The target was a WbuC-family cupin fold metalloprotein from unclassified Rhodospirillaceae.

Target sequence: MRSSKVSLLDGTTCWQDTSAKSIGYFSRLDMTKIDQSLLAELERMAQETGENVRLSLHSGPTDDFHEMIICQHRNKIHPPKKHQQKAKSFHVMKGQMAVYAFSDDGLVQDAALLDGTHAHLYRVEQGVYHADFPVTDLVIHHESTLGPFLGDDDAIHAPWAKAFEGDMGLLTYRDQLIAQLPASETKT

Starting minibinder sequence: SKADTLGKFYDKMSAEDRDLFFEMNKILVRIVVLEEKGAEKHAAEIKRLEAEADRLFDYLMSRQ

Predicted starting complex, target first:
């Protein structure tokens, strides 16, 4: 019986992509179970390194179906982007994450707070600019999309991101968007 | 960018100053969008928006 248990500490179950600037692992397993033990490993590594940590469930970047489990820090975020030929789903497993869809002119068309209790998953179609921003200090979320990974051409970055270039520009853009969330999304 | 420069002071800004900062950021995004659509075609509107963003930037910087 083959095990579906992956551990970041066991190189027989996953491998680390040391060519990337971010911390990224790929499962070696034909069946991969995401359990609380793995979520704890991801969280511990993110806390100890101060970096985002990703486990890809697919075996490599050339696979046709990509799923990633990502432990992400509140301030380790990316500007809005789109994928011309790829839809994407976000599913929150721990913490809270705000997700945004934008028009081509940079106007927010839709937003949701994924808190794992009232809202769980958000899907964006191909060609739609989107961003995902943790609200809590850490978030663990699952992303799924089509492969293969296209390198530098995988995403088209939002042209309006030029207006807030820089670490503090991006963080305050995120704070502006969170402050603009509808009250219906922020009620507890 | 103006947003990045002011962003370094964000945690110490009053709520009123943060609202003005958000207004400046909206203007900055609008400028970039108009430039992408055609800088020469939209030159007068871009110039007006740049002047408004500069005034907000200078005001906010003077308060920090």
């Amino acid at each position: 019986m083959r095990s579906s248990k992956v551990s970041l500490l066991d190189g027989t179950t996953c491998w680390q992509d040391t060519s990337a600037k971010s911390i990224g692992y790929f499962s070696r397993l034909d069946m991969t179970k995401i359990d609380q033990s793995l979520l704890a490993e991801l969280e511990r590594m993110a806390q100890e390194t101060g970096e985002n940590v990703r486990l890809s469930l697919h075996s490599g970047p050339t696979d046709d179906f990509h799923e990633m489990i990502i432990c992400q820090h509140r301030n380790k975020i990316h500007p809005p982007k789109k994928h011309q030929q790829k839809a994407k789903s976000f599913h929150v497993m721990k913490g809270q994450m705000a997700v945004y869809a934008f028009s081509d002119d940079g106007l927010v068309q839709d937003a949701a707070l994924l808190d794992g209790t009232h809202a769980h998953l958000y899907r964006v179609e191909q060609g739609v600019y989107h961003a995902d921003f943790p609200v809590t200090d850490l978030v663990i979320h699952h992303e799924s999309t089509l492969g293969p990974f296209l390198g530098d051409d995988d995403a088209i970055h939002a042209p309006w991101a030029k207006a807030f270039e820089g670490d503090m520009g991006l963080l305050t853009y995120r704070d502006q968007l969170i402050a603009q969330l509808p009250a219906s999304e922020t009620k507890t | 960018s103006k947003a990045d420069t002011l962003g370094k002071f964000y945690d110490k800004m009053s709520a009123e100053d943060r609202d003005l900062f958000f207004e400046m950021n909206k203007i900055l995004v609008r400028i970039v969008v108009l430039e992408e659509k055609g800088a020469e075609k939209h030159a007068a509107e871009i110039k007006r928006l740049e002047a408004e963003a500069d005034r907000l930037f200078d005001y906010l910087m003077s308060r920090q």

All structures and outcomes below were computed rather than measured, each effect coming from a comparison of predicted interfaces.

## Design 1

The starting binder, the first incumbent, received Asp4Met and Lys37Gly, and the predicted verdict was destabilizing for binding. Asp4, in the binder's first helix, had packed against target Gly166 and hydrogen-bonded to the backbone of target Asp167, Met168 and Gly169. Lys37, in its second helix, had formed a salt bridge with target Asp105. Neither replacement kept a steady contact, and the binder adopted a different pose. Methionine cannot stand in for a carboxylate and glycine carries no charge, so either loss could have contributed. The starting binder was retained.

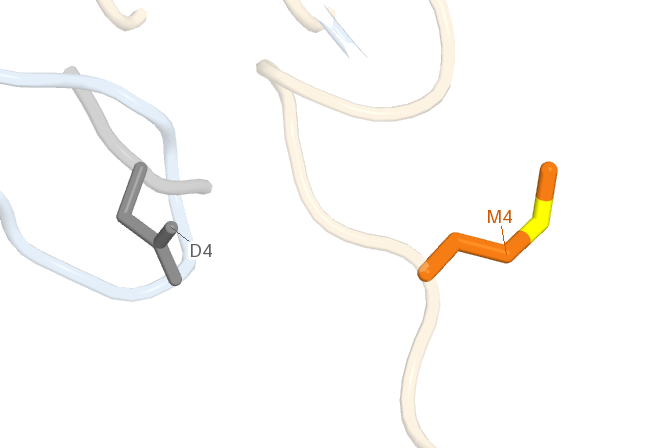
Asp4Met, with the old binder superposed on the new pose and no target residue near enough to draw; close-ups show old side chains in gray, new ones in orange and target residues in blue. Dashes in these pictures mark polar contacts in a single prediction; a bond that most other predictions lack is treated as absent in the text.

## Design 2

The Val32Ile variant was expected to bind more tightly than the incumbent. Val32, in the second helix, had rested against target Trp160, Lys162 and Ala163. Isoleucine kept these partners and also reached target Pro159, suggesting that its extra carbon filled spare room on a largely nonpolar patch. Elsewhere, binder Tyr10 gained contact with target Gln176, binder Phe22 with target Gln180, and binder Asn25 with target Phe164. This design became the incumbent.

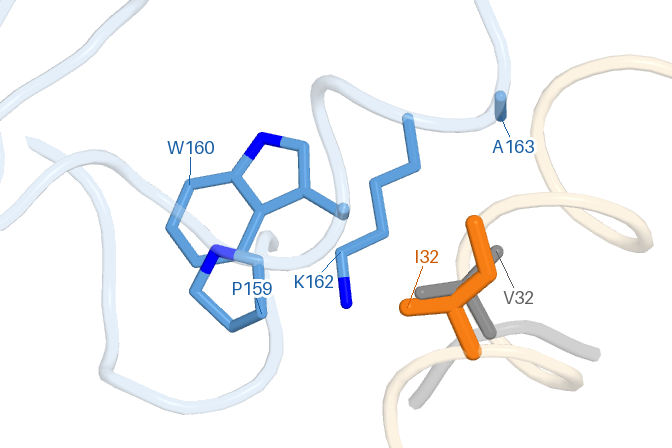
Val32Ile beside target Pro159, Trp160, Lys162 and Ala163.

## Design 3

The predicted affinity conferred by Val29Thr trailed that of the incumbent by a wide margin. Val29, about a helical turn from binder Ile32, had packed against target Trp160 and Phe164, but the variant could not be placed reliably on the target. Threonine has nearly the shape of valine, with a hydroxyl in place of a methyl group. The likely cost was a polar group left without a good partner against aromatic rings. Val29 was kept.

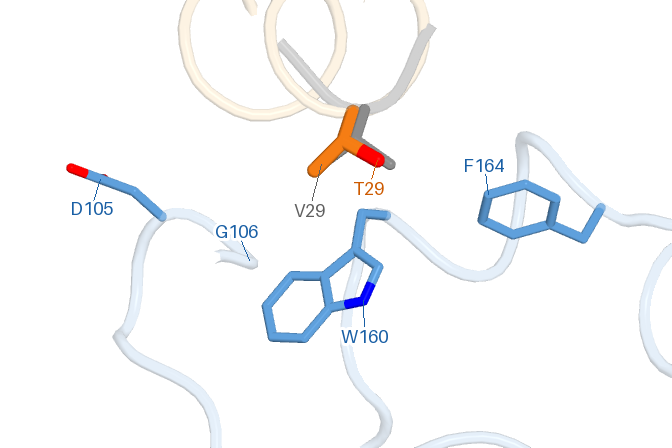
Val29Thr, superposed on the earlier pose, with target Asp105, Gly106, Trp160 and Phe164.

## Design 4

Per the model, Ala3Ser, Phe22Trp and Lys26Gln together probably boosted affinity. In the first helix, Ser3 preserved the alanine's contact with target Phe164 and added a hydrogen bond to the backbone of target Ala163. In the second, Phe22 had touched target Gln176 and Gln180, and the broader indole of Trp22 extended to target Tyr173 and Leu177 as well. Binder position 26 had no steady contact before or after, while binder Lys8 lost its contact with target Met168. The new hydrogen bond and the wider packing were both plausible sources of the gain, but this design could not separate them. All three mutations were carried forward.

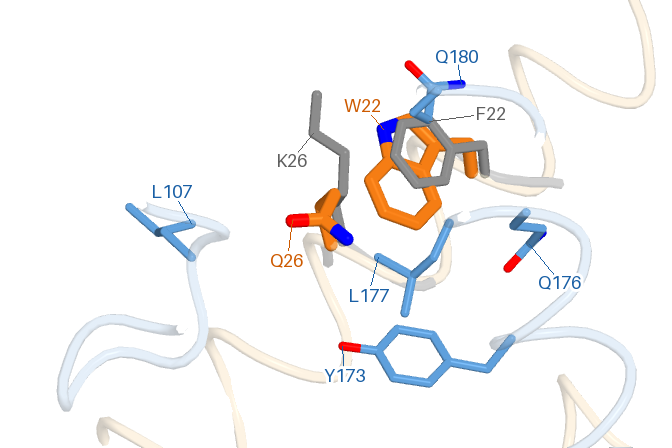
Phe22Trp and Lys26Gln with target Leu107, Tyr173, Gln176, Leu177 and Gln180.

## Design 5

The combination of Asp4Glu, Phe21Met and Trp22Phe was predicted to destabilize binding. Glu4 maintained the aspartate's hydrogen bonds to the target backbone, and Met21, in the second helix, lay against target Thr172 as the phenylalanine had. Phe22, however, no longer reached target Tyr173 or Leu177, and binder Ser1 lost its hydrogen bond to the backbone of target Glu165. The smaller ring was a plausible cause, although the longer acid and the more flexible methionine may also have mattered. The incumbent was unchanged.

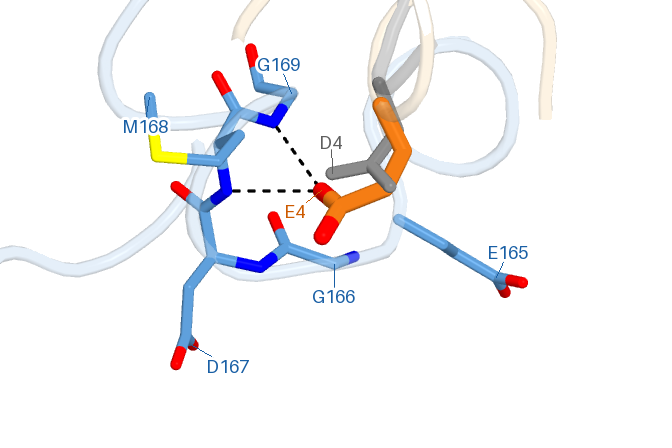
Asp4Glu beside the target segment from Glu165 to Gly169.

## Design 6

The Glu36Ala variant was expected to bind far less tightly than the incumbent. Glu36, late in the second helix, had packed against target Pro159 and formed a salt bridge with target Lys162. Alanine made neither interaction and instead touched target Phe164 in a different binding pose. The glutamate's length and charge may both have helped to position this end of the helix. The mutation was discarded.

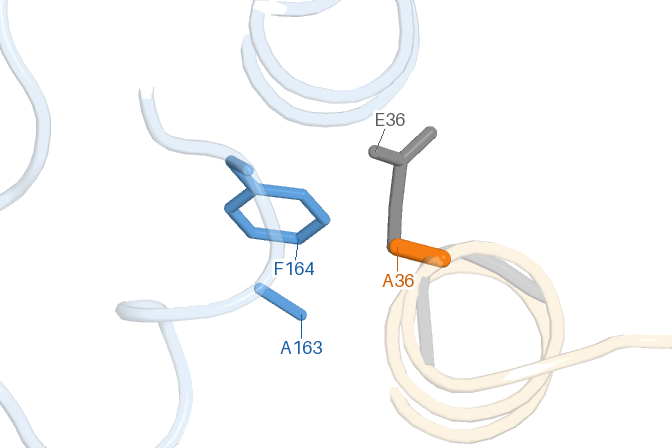
Glu36Ala, with the old binder superposed on the new pose, near target Ala163 and Phe164.

## Design 7

The computed affinity conferred by Asn25Gly and Asp58Asn exceeded that of the incumbent. Asn25, in the second helix, had packed against target Phe164 and hydrogen-bonded to target Gln176, whereas Gly25 only grazed target Ala163. Binder position 58, in the third helix, made no steady contact in either form. Binder Ser1 gained packing against target Glu165, as did binder Leu28 against target Ala163. Meanwhile, binder Asp4 lost its packing against target Met168, and binder Val29 drew away from target Gly106 and Phe164.

These contacts did not readily explain the improvement. Removing the side chain at position 25 may have let the helix settle differently, but neither mutation was tested alone. Both entered the new incumbent.

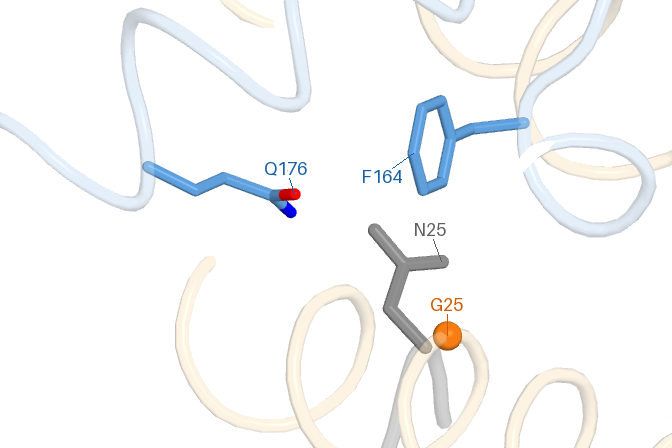
Asn25Gly with target Phe164 and Gln176.

## Design 8

Per the model, Trp22Tyr, Lys37Glu and Glu50Lys together probably lowered affinity sharply. No dependable binding arrangement emerged, so only the earlier contacts could be interpreted. Tyrosine offered a smaller ring to the target surface that Trp22 had covered, from Tyr173 to Gln180. Lys37Glu put a negative charge where the binder had paired with target Asp105, which could have turned attraction into repulsion. Glu50, in the binder's third helix, had made no steady contact. The effects could not be apportioned, and none of the mutations was kept.

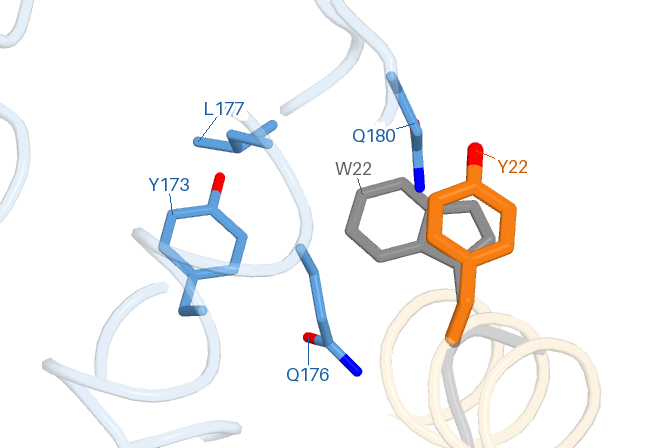
Trp22Tyr, superposed on the earlier pose, with target Tyr173, Gln176, Leu177 and Gln180.

## Design 9

For Phe21Thr, the predicted verdict was strongly destabilizing for binding. Phe21 had packed against target Thr172, while the short threonine merely brushed target Gln176. Binder Tyr10 also lost contact with target Asp175, although binder Lys8 regained target Met168. The phenyl ring probably supplied nonpolar bulk that a small polar side chain could not replace, and it may have supported the binder's own helical packing. Phe21 was retained.

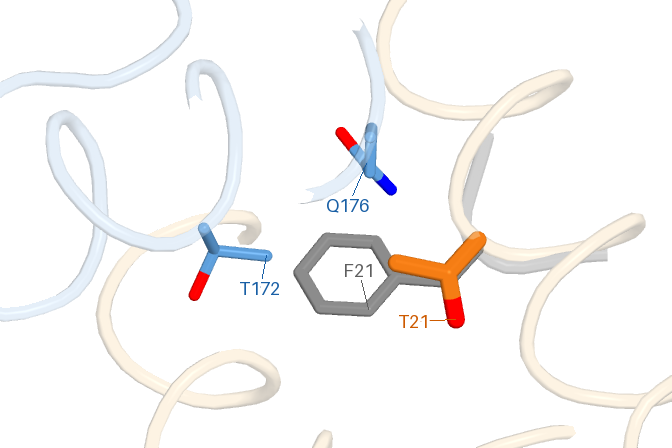
Phe21Thr with target Thr172 and Gln176.

## Design 10

The Glu36Lys variant was expected to bind much more weakly than the incumbent. Glu36 had still packed against target Pro159, although its salt bridge to target Lys162 was absent from this incumbent's model. With lysine, the complex could not be modelled with confidence. A positive charge near target Lys162 may have been unfavorable. Since alanine had also fared badly, the position appeared to benefit from the acid itself, and side-chain length alone did not suffice. Glu36 stayed.

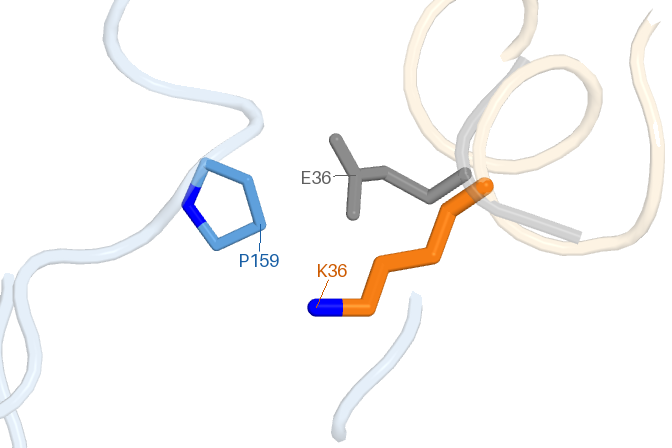
Glu36Lys, superposed on the earlier pose, beside target Pro159.

## Design 11

The predicted affinity conferred by Trp22Tyr, Gln26Gly and Leu28Lys fell far below that of the incumbent. All three lay in the second helix, and the variant had no reliable placement on the target. Besides shrinking the ring at position 22, the mutations removed a glancing contact with target Leu107 and put a charge where binder Leu28 had packed against target Ala163. A second glycine directly after binder Gly25 may also have loosened the helix. No single cause could be assigned, and the design was set aside.

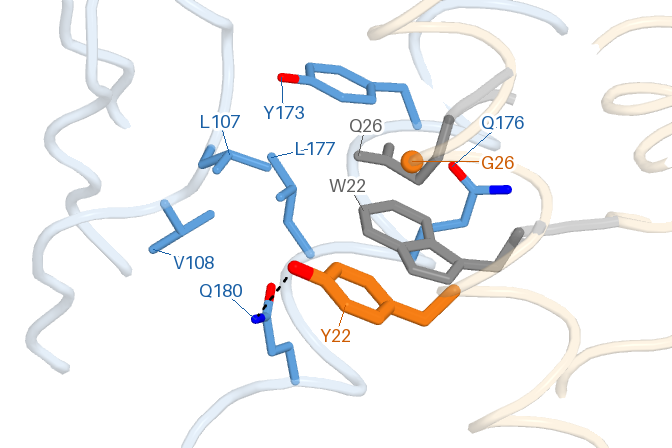
Trp22Tyr and Gln26Gly with target Leu107, Val108, Tyr173, Gln176, Leu177 and Gln180.

## Design 12

Per the model, Ser1Glu, Trp22Phe and Ile32Gln together probably caused a large drop in affinity. The binder's position on the target was again unresolved. Ser1, at the binder's N terminus, had packed against target Phe164 and Glu165 and hydrogen-bonded to the latter's backbone, so a glutamate there risked repulsion between acids. Phenylalanine had already covered less surface than tryptophan in Design 5. Glutamine brought a polar amide to the patch around target Pro159 and Trp160 that had suited isoleucine. Any of these could have contributed, and the incumbent stood.

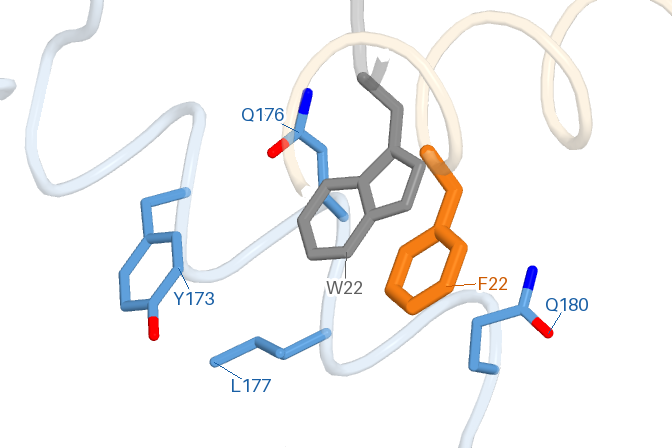
Trp22Phe with target Tyr173, Gln176, Leu177 and Gln180.

## Design 13

Ser1Met with Asp4Asn was predicted to be strongly destabilizing for binding. Met1 made no steady contact, and Asn4 only skimmed target Glu165, Gly166, Met168 and Gly169, without the aspartate's hydrogen bonds. Binder Trp22 also lost target Tyr173, while binder Val29 recovered target Gly106 and Phe164. Target residues 167 to 169 begin a helix, where exposed backbone NH groups typically welcome a carboxylate. A neutral amide was probably a poorer partner, although the loss of Ser1 confounded that reading. Both mutations were dropped.

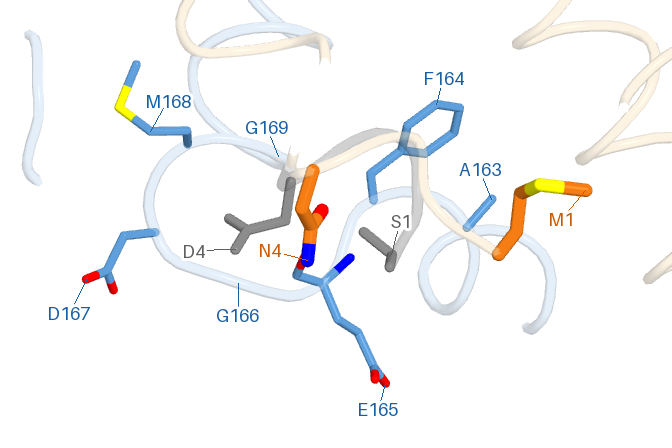
Asp4Asn and Ser1Met beside the target segment from Ala163 to Gly169.

## Design 14

The variant carrying Asp4Glu, Trp22Tyr and Val29Ile was expected to bind less tightly than the incumbent. Glu4 again preserved the backbone hydrogen bonds and also packed against target Met168, consistent with a role for the carboxylate. Ile29 touched target Trp160 just as valine had. Tyr22 kept target Gln176 and Gln180 but gave up Tyr173 and Leu177, and binder Ser1 no longer packed against target Glu165. Reduced coverage at position 22 was a likely contributor. The incumbent was retained.

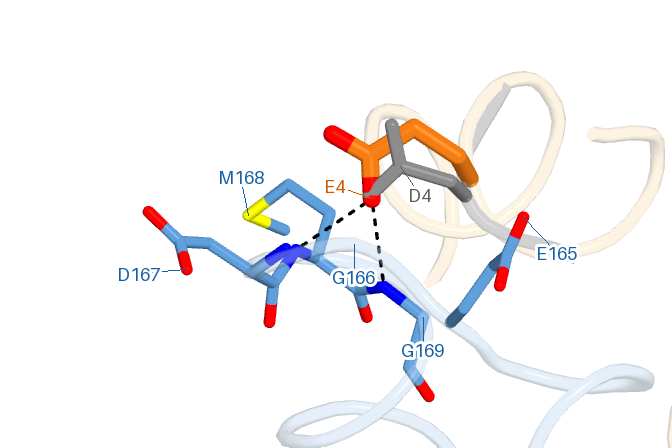
Asp4Glu with target Glu165, Gly166, Asp167, Met168 and Gly169.

## Design 15

The computed affinity conferred by Trp22Tyr alone trailed far behind that of the incumbent. Tyrosine touched target Gln176, Leu177 and Gln180 but missed Tyr173, and the pose shifted. Binder Ser1 left target Glu165 to hydrogen-bond with the backbone of target Asp167. Binder Ser3 lost its hydrogen bond to target Ala163 and, along with binder Asp4, gained packing against target Met168.

This isolated mutation suggested that the indole helped to seat the whole binder. It may account for part of the losses in Designs 8, 11 and 14, though the contacts did not reveal why Design 14 suffered less. Trp22 was kept.

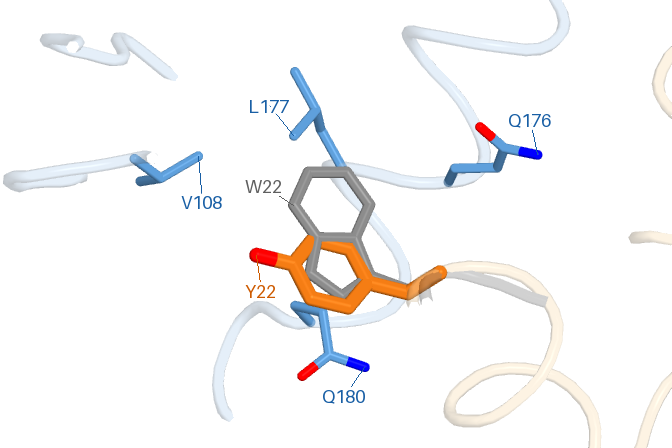
Trp22Tyr, with the old binder superposed on the new pose, near target Val108, Gln176, Leu177 and Gln180.

## Final design and target preferences

Design 7 was the best overall, with a confidently modelled interface and much stronger predicted binding than the starting binder. It carried Ala3Ser, Phe22Trp, Asn25Gly, Lys26Gln, Val32Ile and Asp58Asn.

Final sequence: SKSDTLGKFYDKMSAEDRDLFWEMGQILVRIIVLEEKGAEKHAAEIKRLEAEADRLFNYLMSRQ

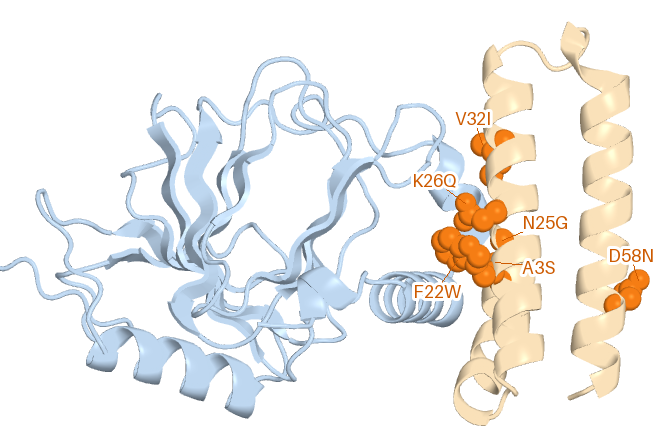
The final complex, with the target in pale blue, the binder in pale orange and side chains that differ from the start as orange spheres.

The predictions favored a nonpolar face on the binder's second helix. Its best-supported members were Trp22 across target Tyr173, Gln176, Leu177 and Gln180, Phe21 against target Thr172, Val29 against target Trp160, and Ile32 by target Pro159 and Trp160. Binder Leu28 and Tyr10 added packing but were never varied alone.

At the edges, the predictions favored Glu36 near target Pro159 and Lys162. Grouped mutations gave weaker support for Asp4 at the target backbone from Asp167 to Gly169, serines at binder positions 1 and 3 near target Ala163 to Glu165, Lys37 opposite target Asp105, and glycine at binder position 25. Binder Asp11 remained close to the like-charged target Asp175, an untested possible liability.

The changes to avoid, according to the predictions, were a smaller ring at binder position 22, threonine at 21 or 29, and removal or reversal of the charge at 36. Less certainly, they also argued against losing the carboxylate at 4 or the positive charge at 37, and against polar side chains at 28 or 32.